The target is a glyoxalase-like domain-containing protein from Nocardia.

Target sequence: MQLKEIATPQDWADTYRELFGLPYVRVTSPGYVVLPLVESVAAVNTPEPLGALVLGEMTVRGIPGPVLVREHPPRRTFLAVFDGYPDLDRTARLDRQGVDIASHRSNVILPTGFGRHTHEGRWWARAPQRDESLPLLSEIVAAVERIAS

Starting binder sequence: SREIIDEALDELSISELKIVFIRLLEKLLKKLKKSGSNPSAEELAESKISKLKSLDPDDPTDEEEIRNHYEMIIHLVSQVLSYEEIIDIARSN

Here is the predicted structure of the unmutated complex.
């Protein structure tokens, strides 16, 4: 039995805060680990197929940051620094592609295990790195727009 | 001000927050349809209403999704509705 497989949700929250520098990560009922999107932290959510291509584009361009996969419905979540919303026409075009933007007062559910069979249905397509800077929201939106055009 | 709106919304359960978001967007949509001047905002409001109606506030994954729309919804409605209108809807359940 691997010791990592018995880690509690609180152990994961502590790990995310202490090793990966994701601030304010906490445990909620019924035991999910969440990253509250406070201050300037934001997220871009995409459908899974689009998100896979966007991650590839970010990798080619050297845009860092963690990327989460959600199983149901299949989506990717890109953590970012909020630097403004795209204008309404761009936001509507993103919405047609299934892309939405979350910012403060929102939460992101984080994985509590290594792999895809967690009860929260989350896993890292690109794991957070210790002390890694998050990309700007506008950088991620531009990558989405390049792919979805 | 935005802080007063946030305080009013912070008092709501997730079920109440979902209802308030839908009511805000429906009020916004009604005003936008009368003016006809912003079809992108109409499209966004209609899309968000449909999405929110599909979400179960007792499901933690759906709670996450409801909250993920918070800032965009307030951003969108604040361009047309006064803060007094927003607070009135937030406090009427």
């Amino acid at each position: 039995m691997q010791l990592k497989e018995i880690a509690t949700p609180q152990d994961w929250a502590d790990t995310y805060r202490e090793l990966f520098g994701l601030p304010y990560v906490r445990v909620t009922s019924p035991g999910y680990v969440v990253l509250p999107l406070v201050e300037s932290v934001a997220a871009v959510n995409t459908p899974e197929p689009l998100g896979a291509l966007v991650l590839g584009e970010m990798t080619v361009r050297g845009i860092p940051g963690p990327v989460l996969v959600r199983e149901h419905p299949p989506r990717r979540t890109f953590l970012a620094v909020f630097d403004g919303y795209p204008d309404l026409d761009r936001t509507a075009r993103l919405d047609r592609q299934g892309v939405d933007i979350a910012s403060h007062r929102s939460n992101v559910i984080l994985p509590t295990g290594f792999g895809r069979h967690t009860h929260e249905g989350r896993w890292w397509a690109r794991a957070p790195q210790r002390d890694e800077s998050l990309p700007l929201l506008s950088e991620i939106v531009a990558a989405v727009e390049r792919i979805a055009s | 001000s935005r802080e007063i709106i946030d305080e009013a919304l912070d008092e709501l359960s997730i079920s109440e927050l979902k209802i308030v978001f839908i009511r805000l967007l429906e009020k916004l949509l009604k005003k936008l349809k009368k003016s006809g001047s912003n079809p992108s905002a109409e499209e966004l409001a209609e899309s968000k209403i449909s999405k929110l109606k599909s979400l179960d506030p007792d499901d933690p994954t759906d709670e996450e999704e409801i909250r993920n729309h918070y800032e965009m919804i307030i951003h969108l409605v604040s361009q047309v509705l006064s803060y007094e209108e927003i607070i009135d809807i937030a406090r009427s359940n």

All structures and outcomes described here are computed predictions, and none has been tested by experiment.

The binder's T61, in helix 4, only grazes the target's R70, H72 and R122. What does the mutation T61S do?

It is predicted to strengthen binding. S61 forms a hydrogen bond with R122, perhaps because the hydroxyl can turn toward the arginine more freely without threonine's methyl group. This variant becomes the parent, the design on which further mutations are made.

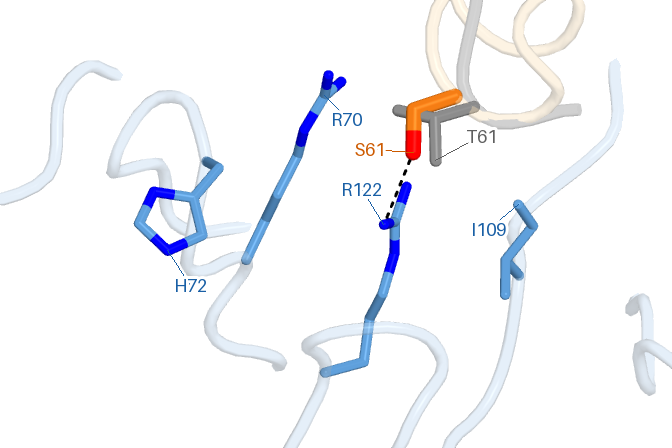
T61S beside the target's R70, H72, I109 and R122, with the old side chain in gray, the new one in orange and target residues in blue. These views use one predicted model apiece and draw its polar contacts as dashes; the text follows the consensus of the predictions, so the two can differ.

Further along helix 4, E64 lies against the target's V108 and I109, hydrogen-bonds to the I109 backbone and makes a salt bridge with R122. How does E64S fare?

The result is a large predicted loss. S64 hydrogen-bonds to the target's N107, including its backbone, but gives up the glutamate's contacts. Serine probably lacks the reach and charge to hold this strand and R122 together. E64 stays.

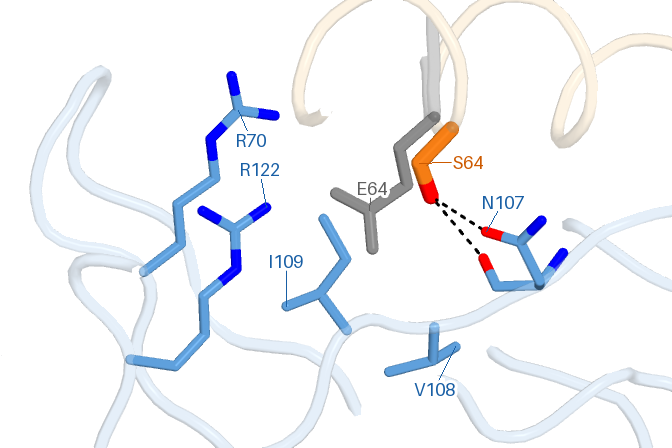
E64S with the target's R70, N107, V108, I109 and R122.

E71, also in helix 4, rests on the target's loop residues S103 and H104. What follows from E71Y?

Binding is predicted to improve. Y71 settles against the target's F82 and Y85, although binder Y70 loses a hydrogen bond to R105 and binder M72 leaves T91. The glutamate had no salt bridge, and an aromatic ring likely suits these aromatic neighbors better. The mutation joins T61S in the parent.

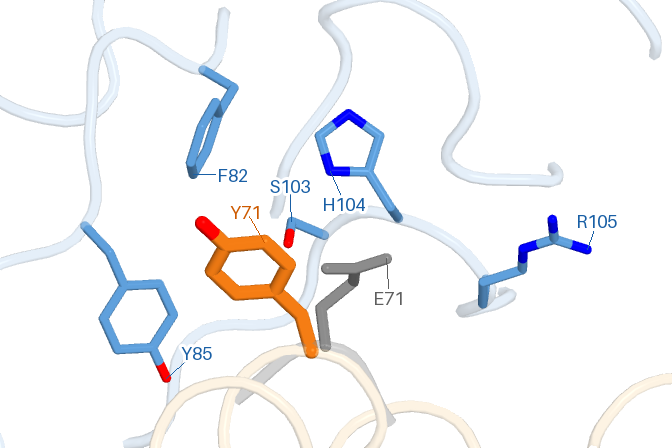
E71Y among the target's F82, Y85, S103, H104 and R105.

Next door, the binder's M72 also leans on the target's Y85. What is the effect of M72R?

It is predicted to weaken binding sharply. R72 still meets Y85, but binder H69 loses contact with D100, and Y71 with F82. A bulkier, charged group may be hard to fit into this largely nonpolar patch without displacing its neighbors. The parent keeps M72.

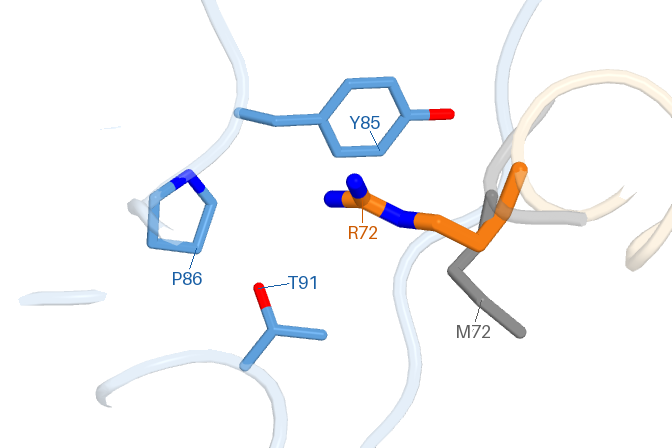
M72R near the target's Y85, P86 and T91.

In helix 1, D6 sits against the target's loop residue R105 and forms a salt bridge with it. What happens with D6Y?

This variant is a predicted loss and is set aside. Y6 lies against R105 but cannot pair with its charge. In this parent, the ring's contact apparently does not make up for the salt bridge.

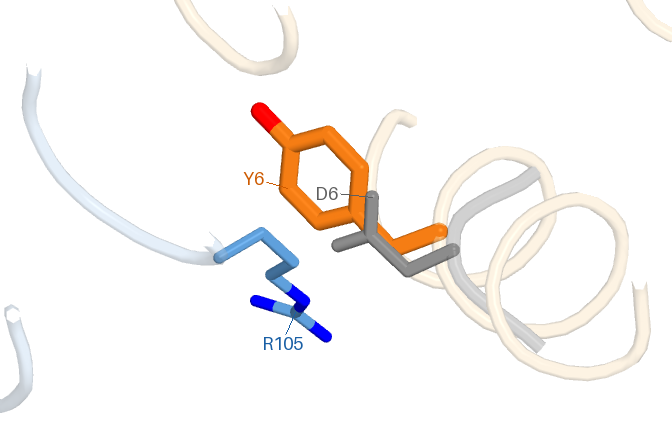
D6Y next to the target's R105.

What if the same aspartate, paired with R105, is changed by D6K instead?

Binding is predicted to be much weaker. K6 hardly reaches R105, and although binder Y70 and M72 regain their contacts with R105 and T91, Y71 leaves F82 and binder L76 leaves L88. Replacing attraction with repulsion likely explains why lysine does worse than neutral tyrosine. D6 is retained.

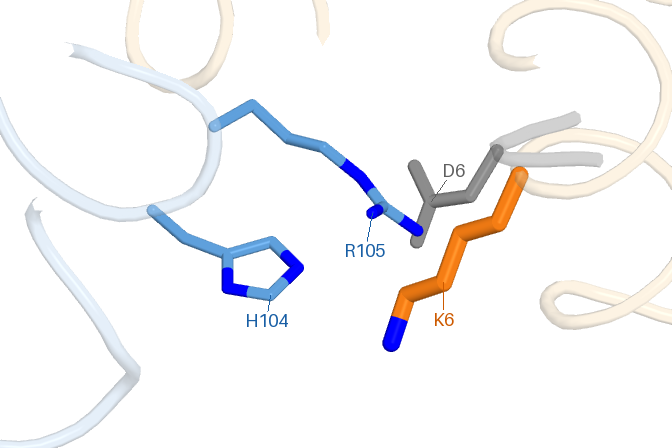
D6K with the target's H104 and R105.

S47, in the binder's helix 3, hydrogen-bonds to D95 on a target helix. How does S47V compare with the parent?

It is predicted to impair binding severely. V47 makes no lasting contact with the target. Nearby, binder S40 switches its hydrogen bond from D89 to R96, and binder E43 loses its packing and salt bridge with R96. Valine has no hydroxyl to offer D95, and its branched shape may shift the helix. Serine stays.

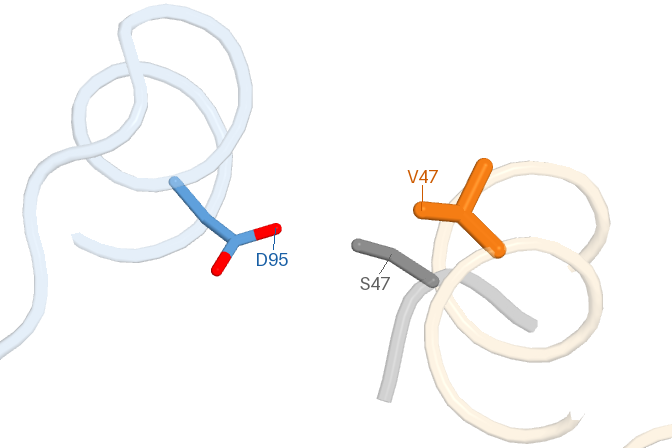
S47V beside the target's D95.

Back in helix 4, E65 forms salt bridges with R70 and R75 on the target's strands. What does E65D do?

Predicted binding is essentially unchanged. D65 keeps both salt bridges, while small shifts elsewhere include binder E64 pairing with R70 and H69 leaving D100. Charge seems to matter more here than length. With no clear advantage, the mutation is not adopted.

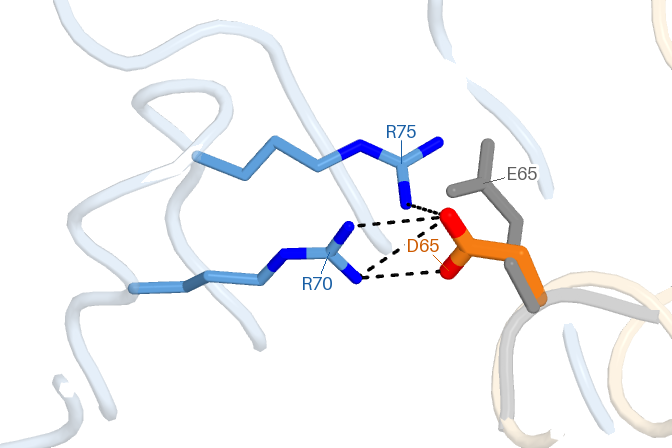
E65D with the target's R70 and R75.

The binder's D10, one turn from D6, also has a salt bridge to the target's R105. What comes of D10N?

The mutation is predicted to weaken binding. N10 hydrogen-bonds to R105, but the salt bridge is gone. Because the two side chains are so alike in shape, the missing charge is the likely cause. The parent keeps D10.

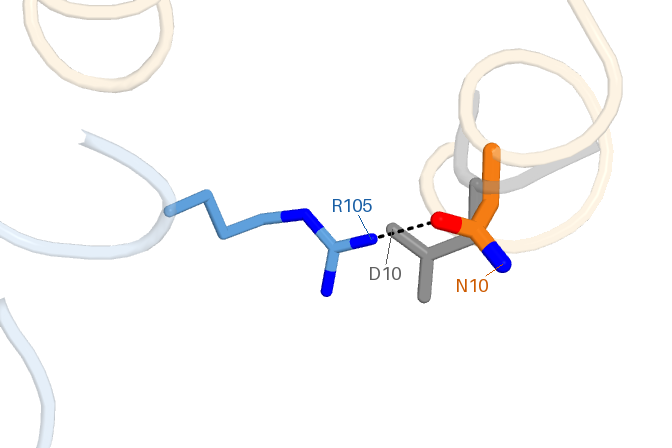
D10N facing the target's R105.

N68, in the middle of helix 4, touches the target's strand residue A102. How does N68H turn out?

It brings a predicted gain. H68 keeps the A102 contact and hydrogen-bonds to the target's N45 and the backbone of N107. The imidazole ring, which can donate and accept hydrogen bonds, plausibly spans partners that asparagine does not. Elsewhere, binder L44 gains packing on L88 and A92, R67 trades a backbone hydrogen bond with S106 for packing, and Y71 leaves F82. N68H is carried forward with T61S and E71Y.

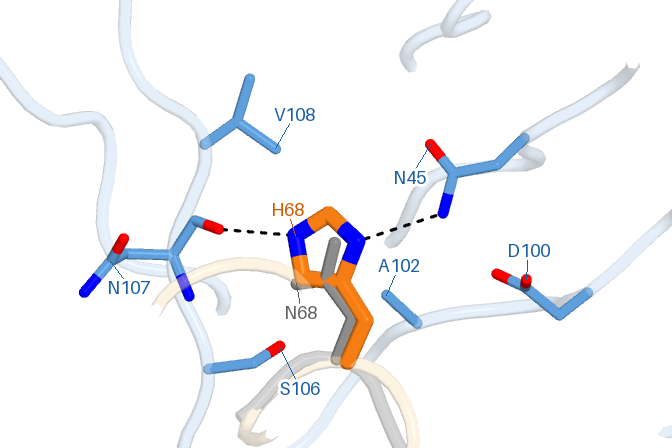
N68H surrounded by the target's N45, D100, A102, S106, N107 and V108.

In this new parent, E65 still pairs with the target's R70 and R75. What does E65D do now?

Again, predicted binding holds about level. D65 preserves both salt bridges, supporting the idea that either acid serves. Binder K48 and K51 also pair with D100, and Y71 returns to F82, with no net benefit. E65 remains.

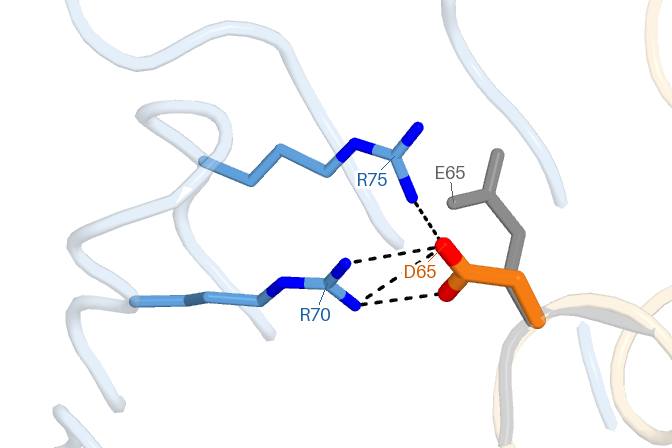
E65D in the new parent, with the target's R70 and R75.

The binder's R67, in helix 4, lies against the target's loop residue S106. What is the result of R67N?

Binding is predicted to suffer. N67 still touches S106, so the contacts do not explain the loss. Asparagine's poorer fit in helices, or its smaller surface, could contribute. R67 is kept.

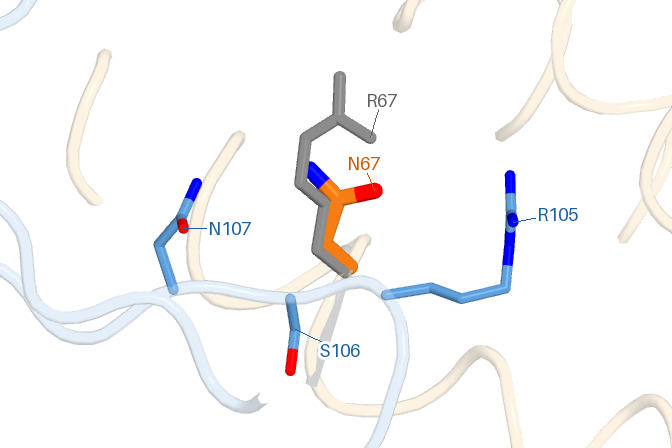
R67N alongside the target's R105, S106 and N107.

Binder D6 now packs against both H104 and R105 of the target, with a hydrogen bond to the first and a salt bridge to the second. How does D6Y fare in this setting?

This time there is no clear predicted change. Y6 retains only the packing on R105, while binder K48 and K51 gain salt bridges to D100 and E65 moves near that like charge. The new bridges might offset the loss, but they also appeared with E65D without helping. The cost of removing this acid seems to depend on the parent. D6 stays.

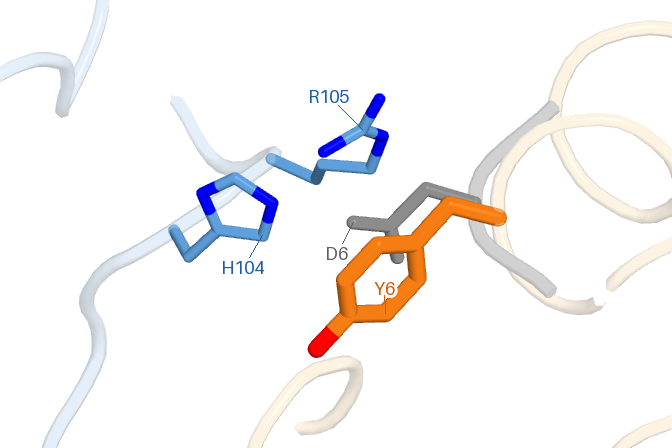
D6Y in the parent carrying N68H, with the target's H104 and R105.

Further down helix 4, L76 rests on the target's helical residue L88. What does L76V change?

Predicted binding stays much the same. V76 still reaches L88, and the surrounding packing is reshuffled: binder A41 meets L88 and Y71 meets F82, for example, while L44 leaves L88 and A92. A smaller nonpolar side chain appears sufficient, but the parent keeps leucine.

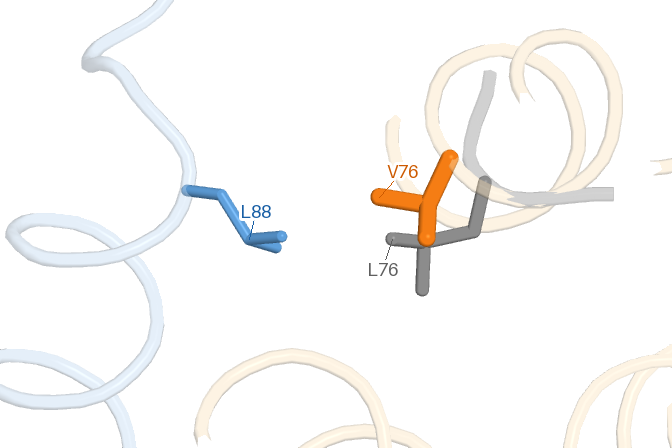
L76V against the target's L88.

E7, in the binder's helix 1, has no consistent contact with the target. What follows from E7D?

The variant is predicted to bind about as well as the parent. D7 likewise stays clear of the target, as one might expect of a conservative change outside the interface. The K48 and K51 bridges to D100 reappear, again without benefit, and the mutation is not kept.

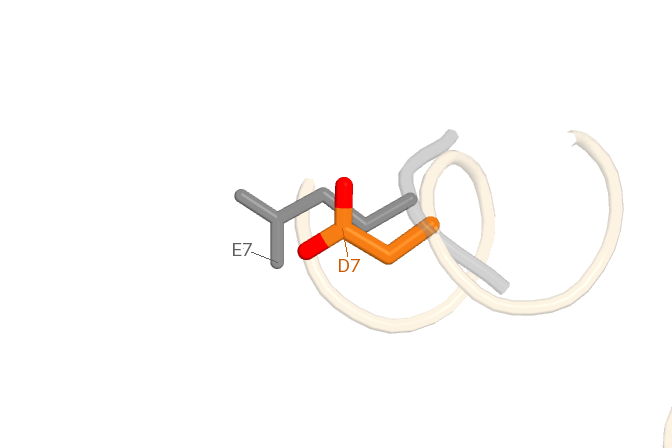
E7D, with no target residue close enough to be drawn.

The best design carries T61S, N68H and E71Y. It is predicted to bind far more strongly than the starting design, and its interface is modelled with confidence.

Final binder sequence: SREIIDEALDELSISELKIVFIRLLEKLLKKLKKSGSNPSAEELAESKISKLKSLDPDDPSDEEEIRHHYYMIIHLVSQVLSYEEIIDIARSN

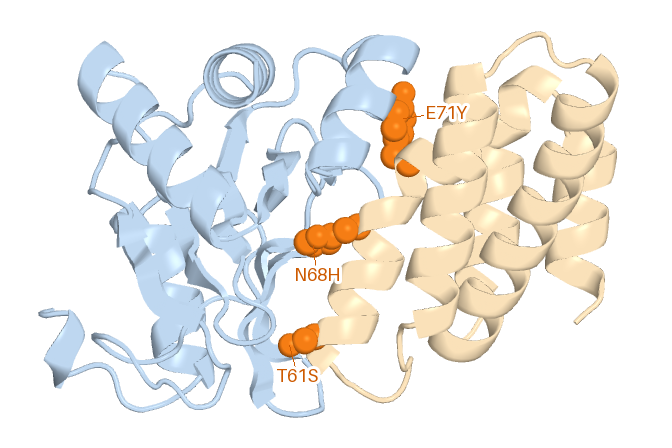
The final complex, with the target in pale blue, the binder in pale orange and the side chains that differ from the start as orange spheres.

The predictions favor a binder whose helix 4 carries most of the interface. It needs a small hydroxyl side chain at 61 and glutamate at 64 for the target's R122 and I109, either acid at 65 for R70 and R75, and histidine at 68 for N45 and N107. Arginine is preferred to asparagine at 67. Toward the target's Y85 and L88, the preference turns to an aromatic ring at 71, methionine at 72 and leucine or valine at 76.

Helix 3 lies along the target's helix, where serine at 47 serves D95. Helix 1 should present acids to R105, at 10 and, less strictly, at 6. The changes to avoid are a positive charge at 6 or 72, valine at 47, a short neutral side chain at 64 and removal of the charge at 10.